Researcher: The target is a tetratricopeptide repeat group 5 domain-containing protein from Selenomonadales.

Target sequence: MAASPQIINRLACQDKDGIIQYLTAAGQVQDNAAAQNQWFDDMNRVRQTLPMVLNLDELLAICEAVLTAYPKANNALFQRAIILNDKGEYQDALTIINQIYPLMTGGKKPALFLKVQLLKCLGAPVSEINDVLTELEGLG

Starting minibinder: MSRREARRLYRRTLRAIARLSKSDAERRRYLRLARMGMRGEGMKDDDDSDEDFDAFAGVMSAREFRSFLELLRELLALN

Folding the sequences together gives this model.
């Protein structure tokens, strides 16, 4: 996973406002798959450093700003689901995963790994969890 | 969590699969699932550009890998 120099440098300098401004602006690029993937990787890098520079609420706010402009942005929706899971908002995260999964052209394995964890946290029947595991096996 | 810790958890999961599986088919299934989790965790670095949304492999951090392996052990114990 390769974060951009703009994120690596700002993390090293603990530049919270610079990270928020950069990611909020970069997330507005929704017509270029490479830009969407780079934004996603940058969000992952910042999330991996929590709570050193940003906290979960600040990271979520970046997603919300992107989704205000682009409500169907799959990269931002997926990041929102990841963050909601980290916050213990399991049903809200699951709703998002179910919404975006049929539309995804890549990243289906990570989405199903997340879905299995969400179903477990919500106390879903073993049969439902096993159905998702079967679909995950089919992807691999 | 370090990669050494992740490998330790993986080996514990393999031992649990061996101990708790009730059939060869169940054992093979859970070994496949555990290996899929291990491969996802190991793909988070320089290989990001090879597969589009597999750049999302960073979603499967060492913490998330641990949680997935724990889930597999819990499901095995229920069966």
């Amino acid at each position: 996973m390769a974060a951009s120099p703009q994120i690596i440098n700002r993390l090293a300098c603990q530049d919270k406002d610079g990270i928020i401004q950069y990611l909020t602006a970069a997330g507005q690029v929704q017509d270029n798959a490479a830009a969407q993937n780079q934004w996603f990787d940058d969000m992952n890098r910042v999330r991996q450093t929590l709570p050193m520079v940003l906290n979960l609420d600040e990271l979520l706010a970046i997603c919300e700003a992107v989704l205000t402009a682009y409500p169907k942005a799959n990269n931002a929706l997926f990041q929102r689901a990841i963050i909601l899971n980290d916050k213990g908002e399991y049903q809200d995260a699951l709703t998002i995963i179910n919404q975006i999964y049929p539309l995804m052209t890549g990243g289906k394995k990570p989405a199903l790994f997340l879905k299995v964890q969400l179903l477990k946290c919500l106390g879903a029947p073993v049969s439902e969890i096993n159905d998702v595991l079967t679909e995950l096996e089919g992807l691999g | 969590m370090s990669r050494r810790e992740a490998r330790r958890l993986y080996r514990r999961t393999l031992r649990a699969i061996a101990r708790l599986s009730k059939s060869d088919a169940e054992r093979r299934r859970y070994l496949r699932l555990a290996r899929m989790g291990m491969r996802g965790e190991g793909m988070k670095d320089d290989d990001d550009s090879d597969e589009d949304f597999d750049a999302f492999a960073g979603v499967m951090s060492a913490r998330e890998f641990r949680s997935f392996l724990e889930l597999l052990r819990e499901l095995l114990a229920l069966n």

Modeller: All structures and binding effects here are computed predictions, not measurements.

Researcher: The first candidate makes four binder substitutions: Y10G, E26T, F56D and S67N. Y10 and E26 have no steady target contact, loop residue F56 rests on target F40, F78 and P110, and S67 grazes target Q117. Does it gain or lose affinity?

Modeller: It is predicted to lose a great deal, and no reliable pose emerges. With four changes, none can be singled out. The starting design remains the template, our best so far.

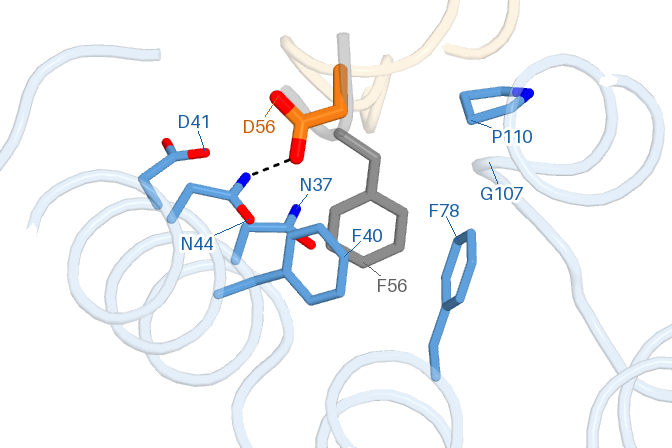
F56D near target F40, F78 and P110, with the old side chain gray, the new one orange and target residues blue. In every panel, a dashed line is a polar contact in that particular model; the text counts only contacts that most of the models share.

Researcher: Is Y10G alone, in binder helix 1 and without steady target contact, an upgrade or a downgrade?

Modeller: A large predicted downgrade, again without a reliable pose. Glycine favors helices poorly and removes the tyrosine's bulk, so it may destabilize the binder itself. That could suffice to explain the previous candidate.

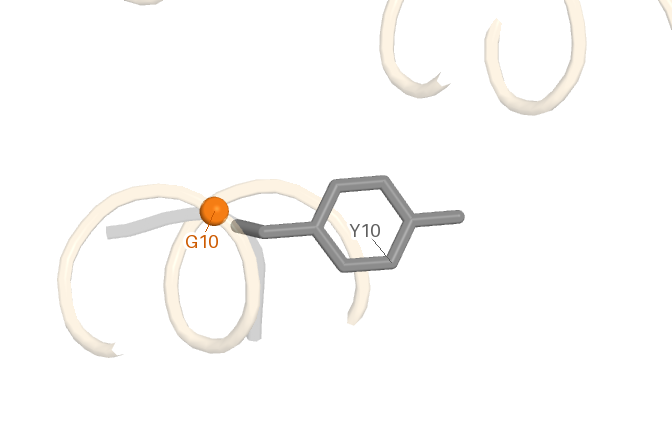
Y10G, with no target residue close enough to draw.

Researcher: Binder loop residue K44 also lacks a steady partner. What's your verdict on K44E?

Modeller: A predicted hindrance, leaving the pose uncertain. Contacts don't explain it, though the charge reversal, just before a run of binder aspartates, might disturb the loop.

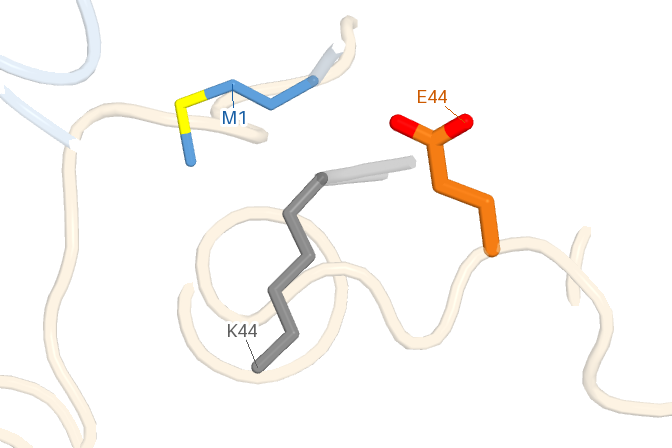
K44E overlaid on the template's pose, near target M1.

Researcher: F68, in binder helix 3, lies against target F113 and L133. What's the likely effect of F68V?

Modeller: Likely a large loss in binding, with no dependable pose. Valine is probably too short to cover this hydrophobic patch as the ring does.

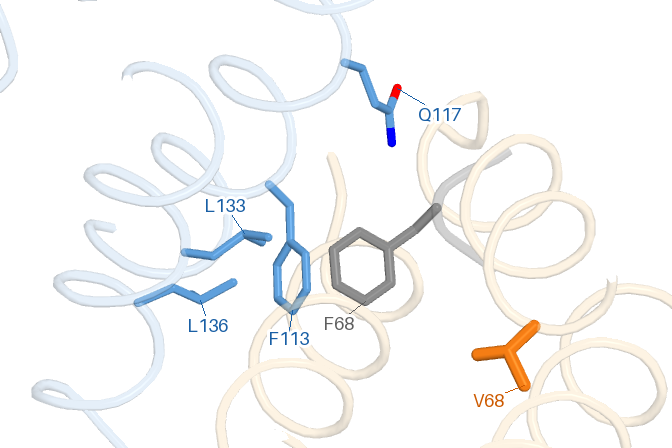
F68V overlaid on the template's pose, near target F113, L133 and L136.

Researcher: E64, in the same helix, sits near a like charge, target D86. Does E64L gain or lose affinity?

Modeller: It gains greatly in the prediction and becomes the template. L64 nestles against target F113 and Q117, while binder V59 picks up target F78 and binder E70 forms a salt bridge with target K120. Leucine probably both relieves repulsion and extends the hydrophobic contact.

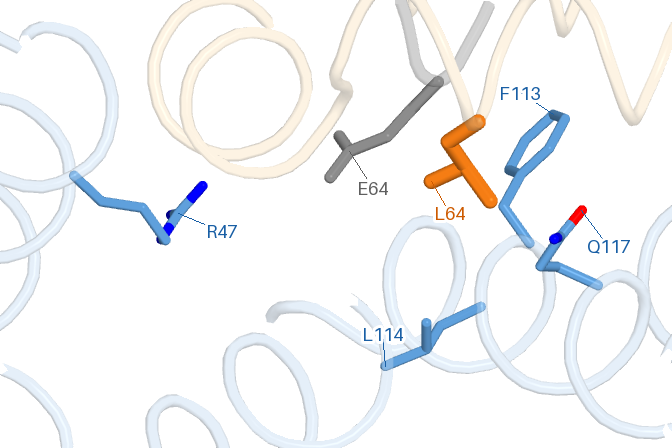
E64L beside target F113, L114 and Q117.

Researcher: Take F53D, F56D, V59Q and S67N together. In the binder loop, F53 has no steady partner, F56 now touches target K109, P110 and F113, and V59 touches target F40, F78, I82 and P110. S67 hydrogen-bonds to target Q117. Upgrade or downgrade?

Modeller: A predicted upgrade, and all four carry forward. The pose shifts. D53 stays free, D56 lies against target K109 and P110, Q59 keeps only P110, and N67 both bonds to and rests on Q117. Binder L71 gains target V116 and binder E74 pairs with target K120, while binder M36 leaves F113. Aspartate plausibly suits the neighboring lysine, but no single substitution can take the credit.

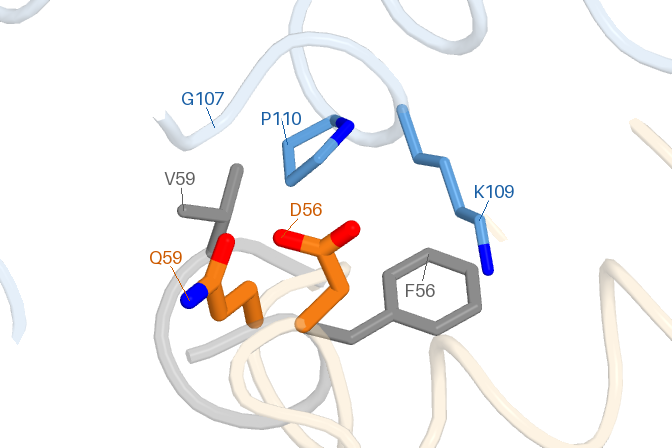
V59Q and F56D near target K109 and P110, with the old binder overlaid on the new pose.

Researcher: G37, in binder helix 2, only brushes target F113. Is G37A a help or a hindrance?

Modeller: A predicted help, making it the template. A37 sits against F113, and binder R39 gains a hydrogen bond to the target's G140 backbone, though binder L71 loses V116. The methyl probably fills a small gap and steadies the helix.

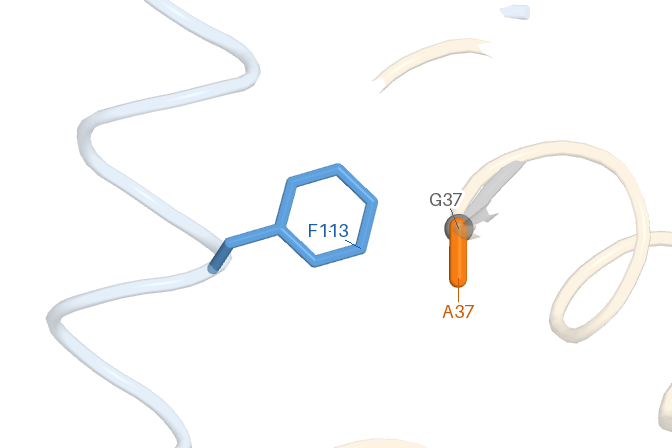
G37A beside target F113.

Researcher: Binder loop residue M60 also touches target F113. What would M60F likely do?

Modeller: Likely weaken binding. F60 contacts target I82 instead, and the binder loses Q59's contact with P110 and E70's salt bridge with K120. Flexible methionine may fit beside F113 where a rigid ring cannot.

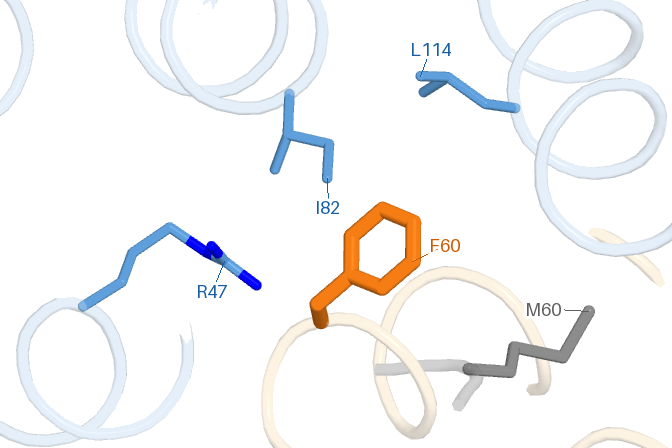
M60F near target R47, I82 and L114, with the old binder overlaid on the new pose.

Researcher: M36, in binder helix 2, touches target K109, L136 and G140. Does affinity rise or fall with M36D?

Modeller: Predicted affinity falls sharply. D36 forms a salt bridge with K109, but methionine's packing disappears. So do the hydrogen bonds from binder R29 and R39 to target T134 and G140, and binder D56's packing against K109. One charge pair apparently cannot replace that nonpolar coverage.

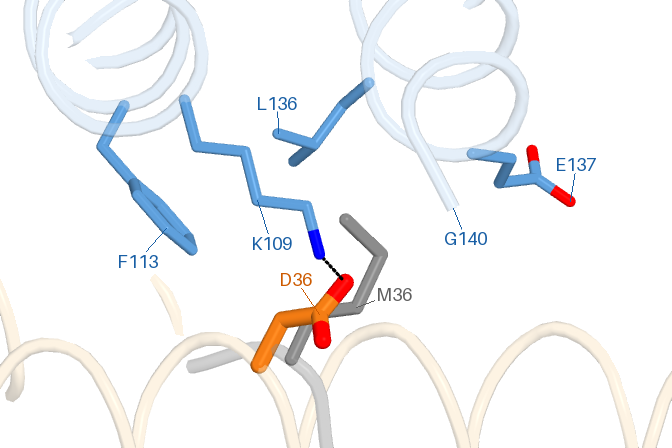
M36D among target K109, L136 and G140.

Researcher: Binder G40, in helix 2, has no steady contact. Is G40A an upgrade or a downgrade?

Modeller: Neither; a sideways move in the prediction, so the template stands. A40 reaches target F113, but perhaps adds little to a ring already well covered.

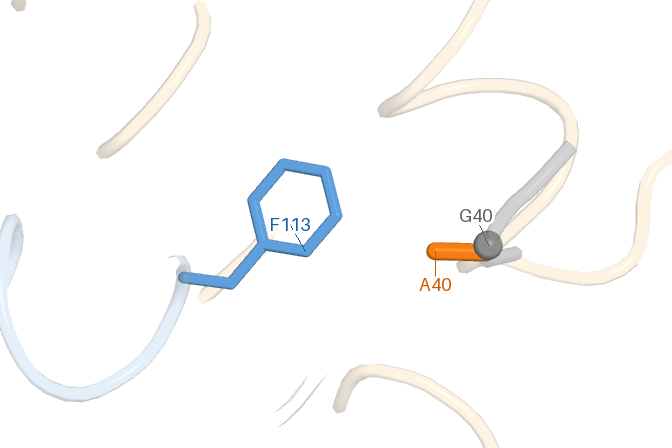
G40A beside target F113.

Researcher: Consider R32F, F68D, E70A and L75F. Binder R32 and E70 form salt bridges with target E137 and K120, respectively. F68 covers target F113, V116, L133 and L136, and L75 touches target V126. Your verdict?

Modeller: A major predicted hindrance, with no trustworthy pose. Removing two salt bridges and putting a charge against the hydrophobic patch could all contribute, but their shares are unknown.

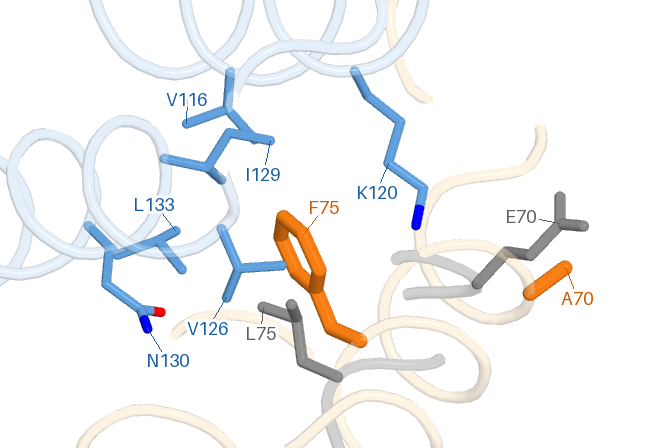
L75F and E70A near target K120, V126 and I129.

Researcher: What's the likely effect of S21A, at a binder loop position with no steady target contact?

Modeller: Likely no real change in binding. Alanine finds no partner either, and we keep serine.

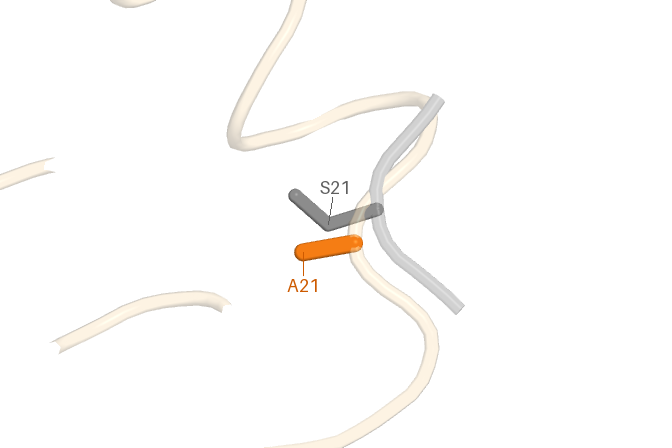
S21A, with no target residue within drawing range.

Researcher: Binder D24, in helix 2, has no steady partner. Does D24P gain or lose affinity?

Modeller: Neither; predicted affinity is about the same, and the template stays. Proline also makes no lasting contact, and is probably tolerated because it sits near the helix's start.

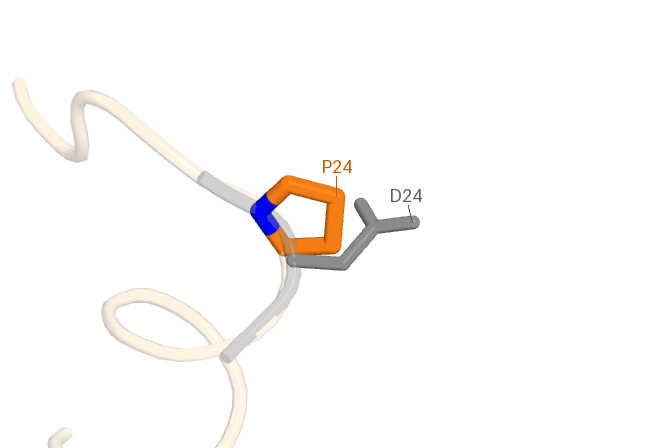
D24P, with no target residue near enough to show.

Researcher: Binder A37 rests on target F113. Upgrade or downgrade for A37L?

Modeller: A steep predicted downgrade. Leucine still touches F113, but binder R29 and R39 lose their bonds to target T134 and G140, and binder D56 stops packing against K109. The gap seems to fit a methyl, while leucine may push helix 2 out of place.

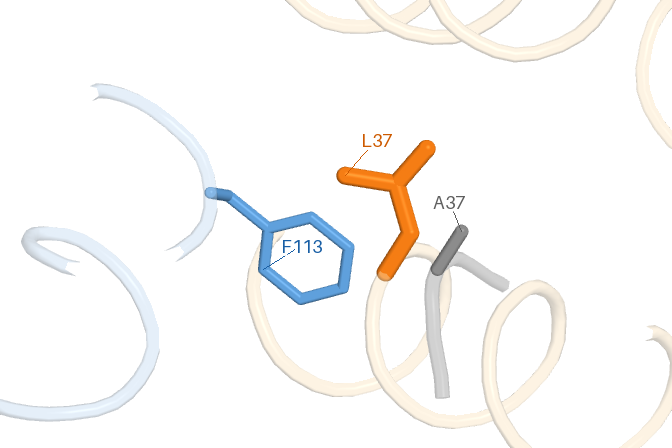
A37L beside target F113.

Researcher: Binder N67 lies against target Q117 and hydrogen-bonds to it. Does the reversal N67S help or hinder?

Modeller: Neither, really, as modelled, so N67 stays. Serine bonds to target Q117 and K120, but binder E74 loses its salt bridge with K120. These changes may cancel, and asparagine seems unnecessary for the earlier gain.

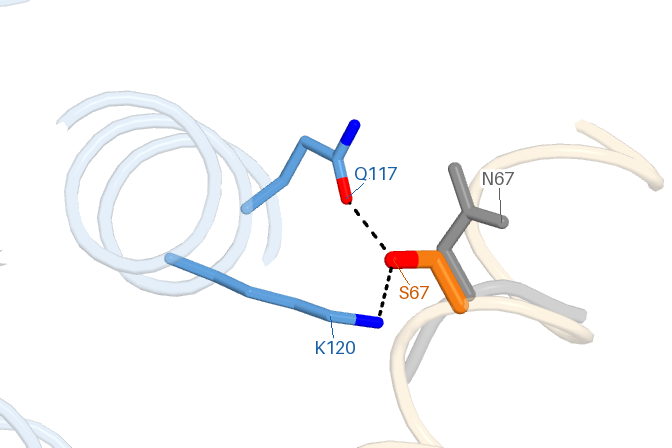
N67S near target Q117 and K120.

Researcher: Now R29K, A37G, Q59M and L64W. Binder R29, in helix 2, hydrogen-bonds to target N130 and T134 and pairs with E137. A37 touches target F113, Q59 touches P110, and L64 touches F113, L114 and Q117. What's the likely effect?

Modeller: Likely a loss in binding. The pose shifts, and K29 keeps bonds to N130 and T134 but not the salt bridge. G37 only skims F113, M59 has no steady partner, and W64 loses L114 while bonding to F113's backbone. Some contacts appear elsewhere and others vanish, including binder R63's salt bridge with target D86. Undoing G37A plausibly contributes, but nothing is isolated.

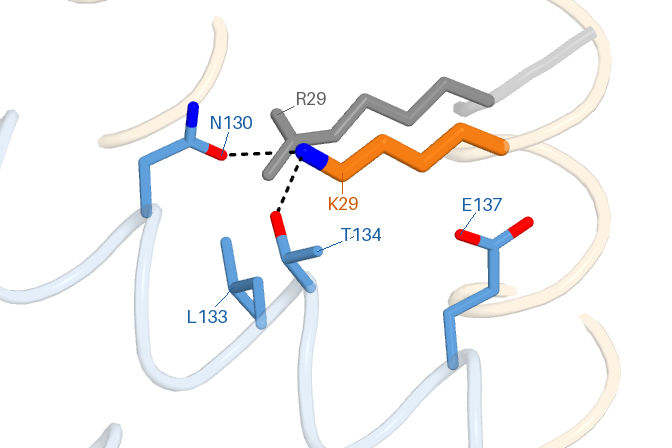
R29K near target N130, T134 and E137.

Researcher: Take L33V, Q59M, L64M and F68Y. Binder L33, in helix 2, touches target L133 and E137. Q59 meets target P110, while L64 and F68 both lie against target F113 and its neighbors. Is affinity gained or lost?

Modeller: Much is predicted to be lost, and no credible pose forms. Shortening L33 or bringing a hydroxyl onto the hydrophobic patch could be responsible, but the causes can't be separated.

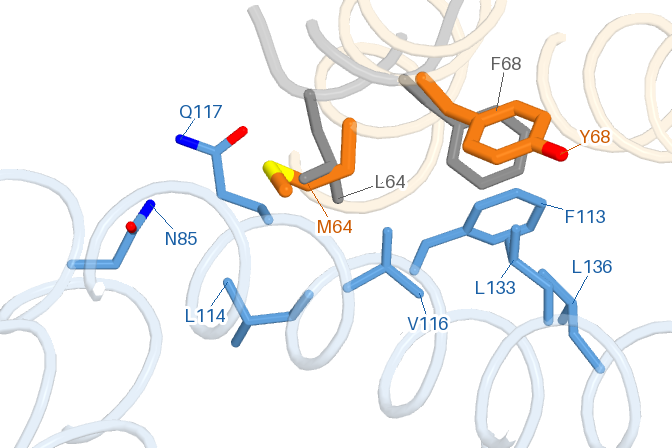
F68Y and L64M overlaid on the template's pose, near target F113, Q117 and L133.

Researcher: Which design is best overall?

Modeller: The template carrying G37A, F53D, F56D, V59Q, E64L and S67N. It is predicted to bind far better than the start, with a confidently modelled interface.

Final sequence: MSRREARRLYRRTLRAIARLSKSDAERRRYLRLARMAMRGEGMKDDDDSDEDDDADAGQMSARLFRNFLELLRELLALN

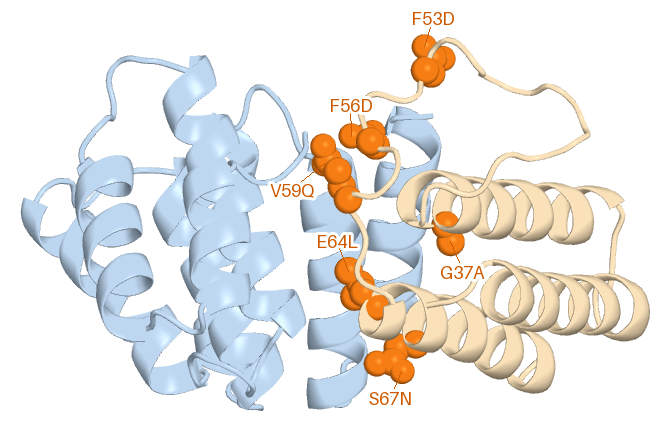
The final complex, with the target pale blue, the binder pale orange and side chains that differ from the start as orange spheres.

Researcher: What does this target want from a binder?

Modeller: The predictions favor close nonpolar coverage of target F113, L133 and L136. On the binder, that means phenylalanine at 68, leucine at 64, methionine at 36 and 60, and a small alanine at 37, supported by L33, L71 and L75.

Around that core, they favor complementary polar groups: binder R29 and R32 at target E137, R39 at the G140 backbone, D56 at K109, R63 at D86, and E70 and E74 at K120, though these were not probed singly. Serine or asparagine at 67 suits target Q117.

They disfavor acids at binder 36 and 64, leucine's bulk at 37, a ring at 60 and shrinking 68 to valine. They also favor keeping Y10 and K44, even though neither has a steady contact with the target.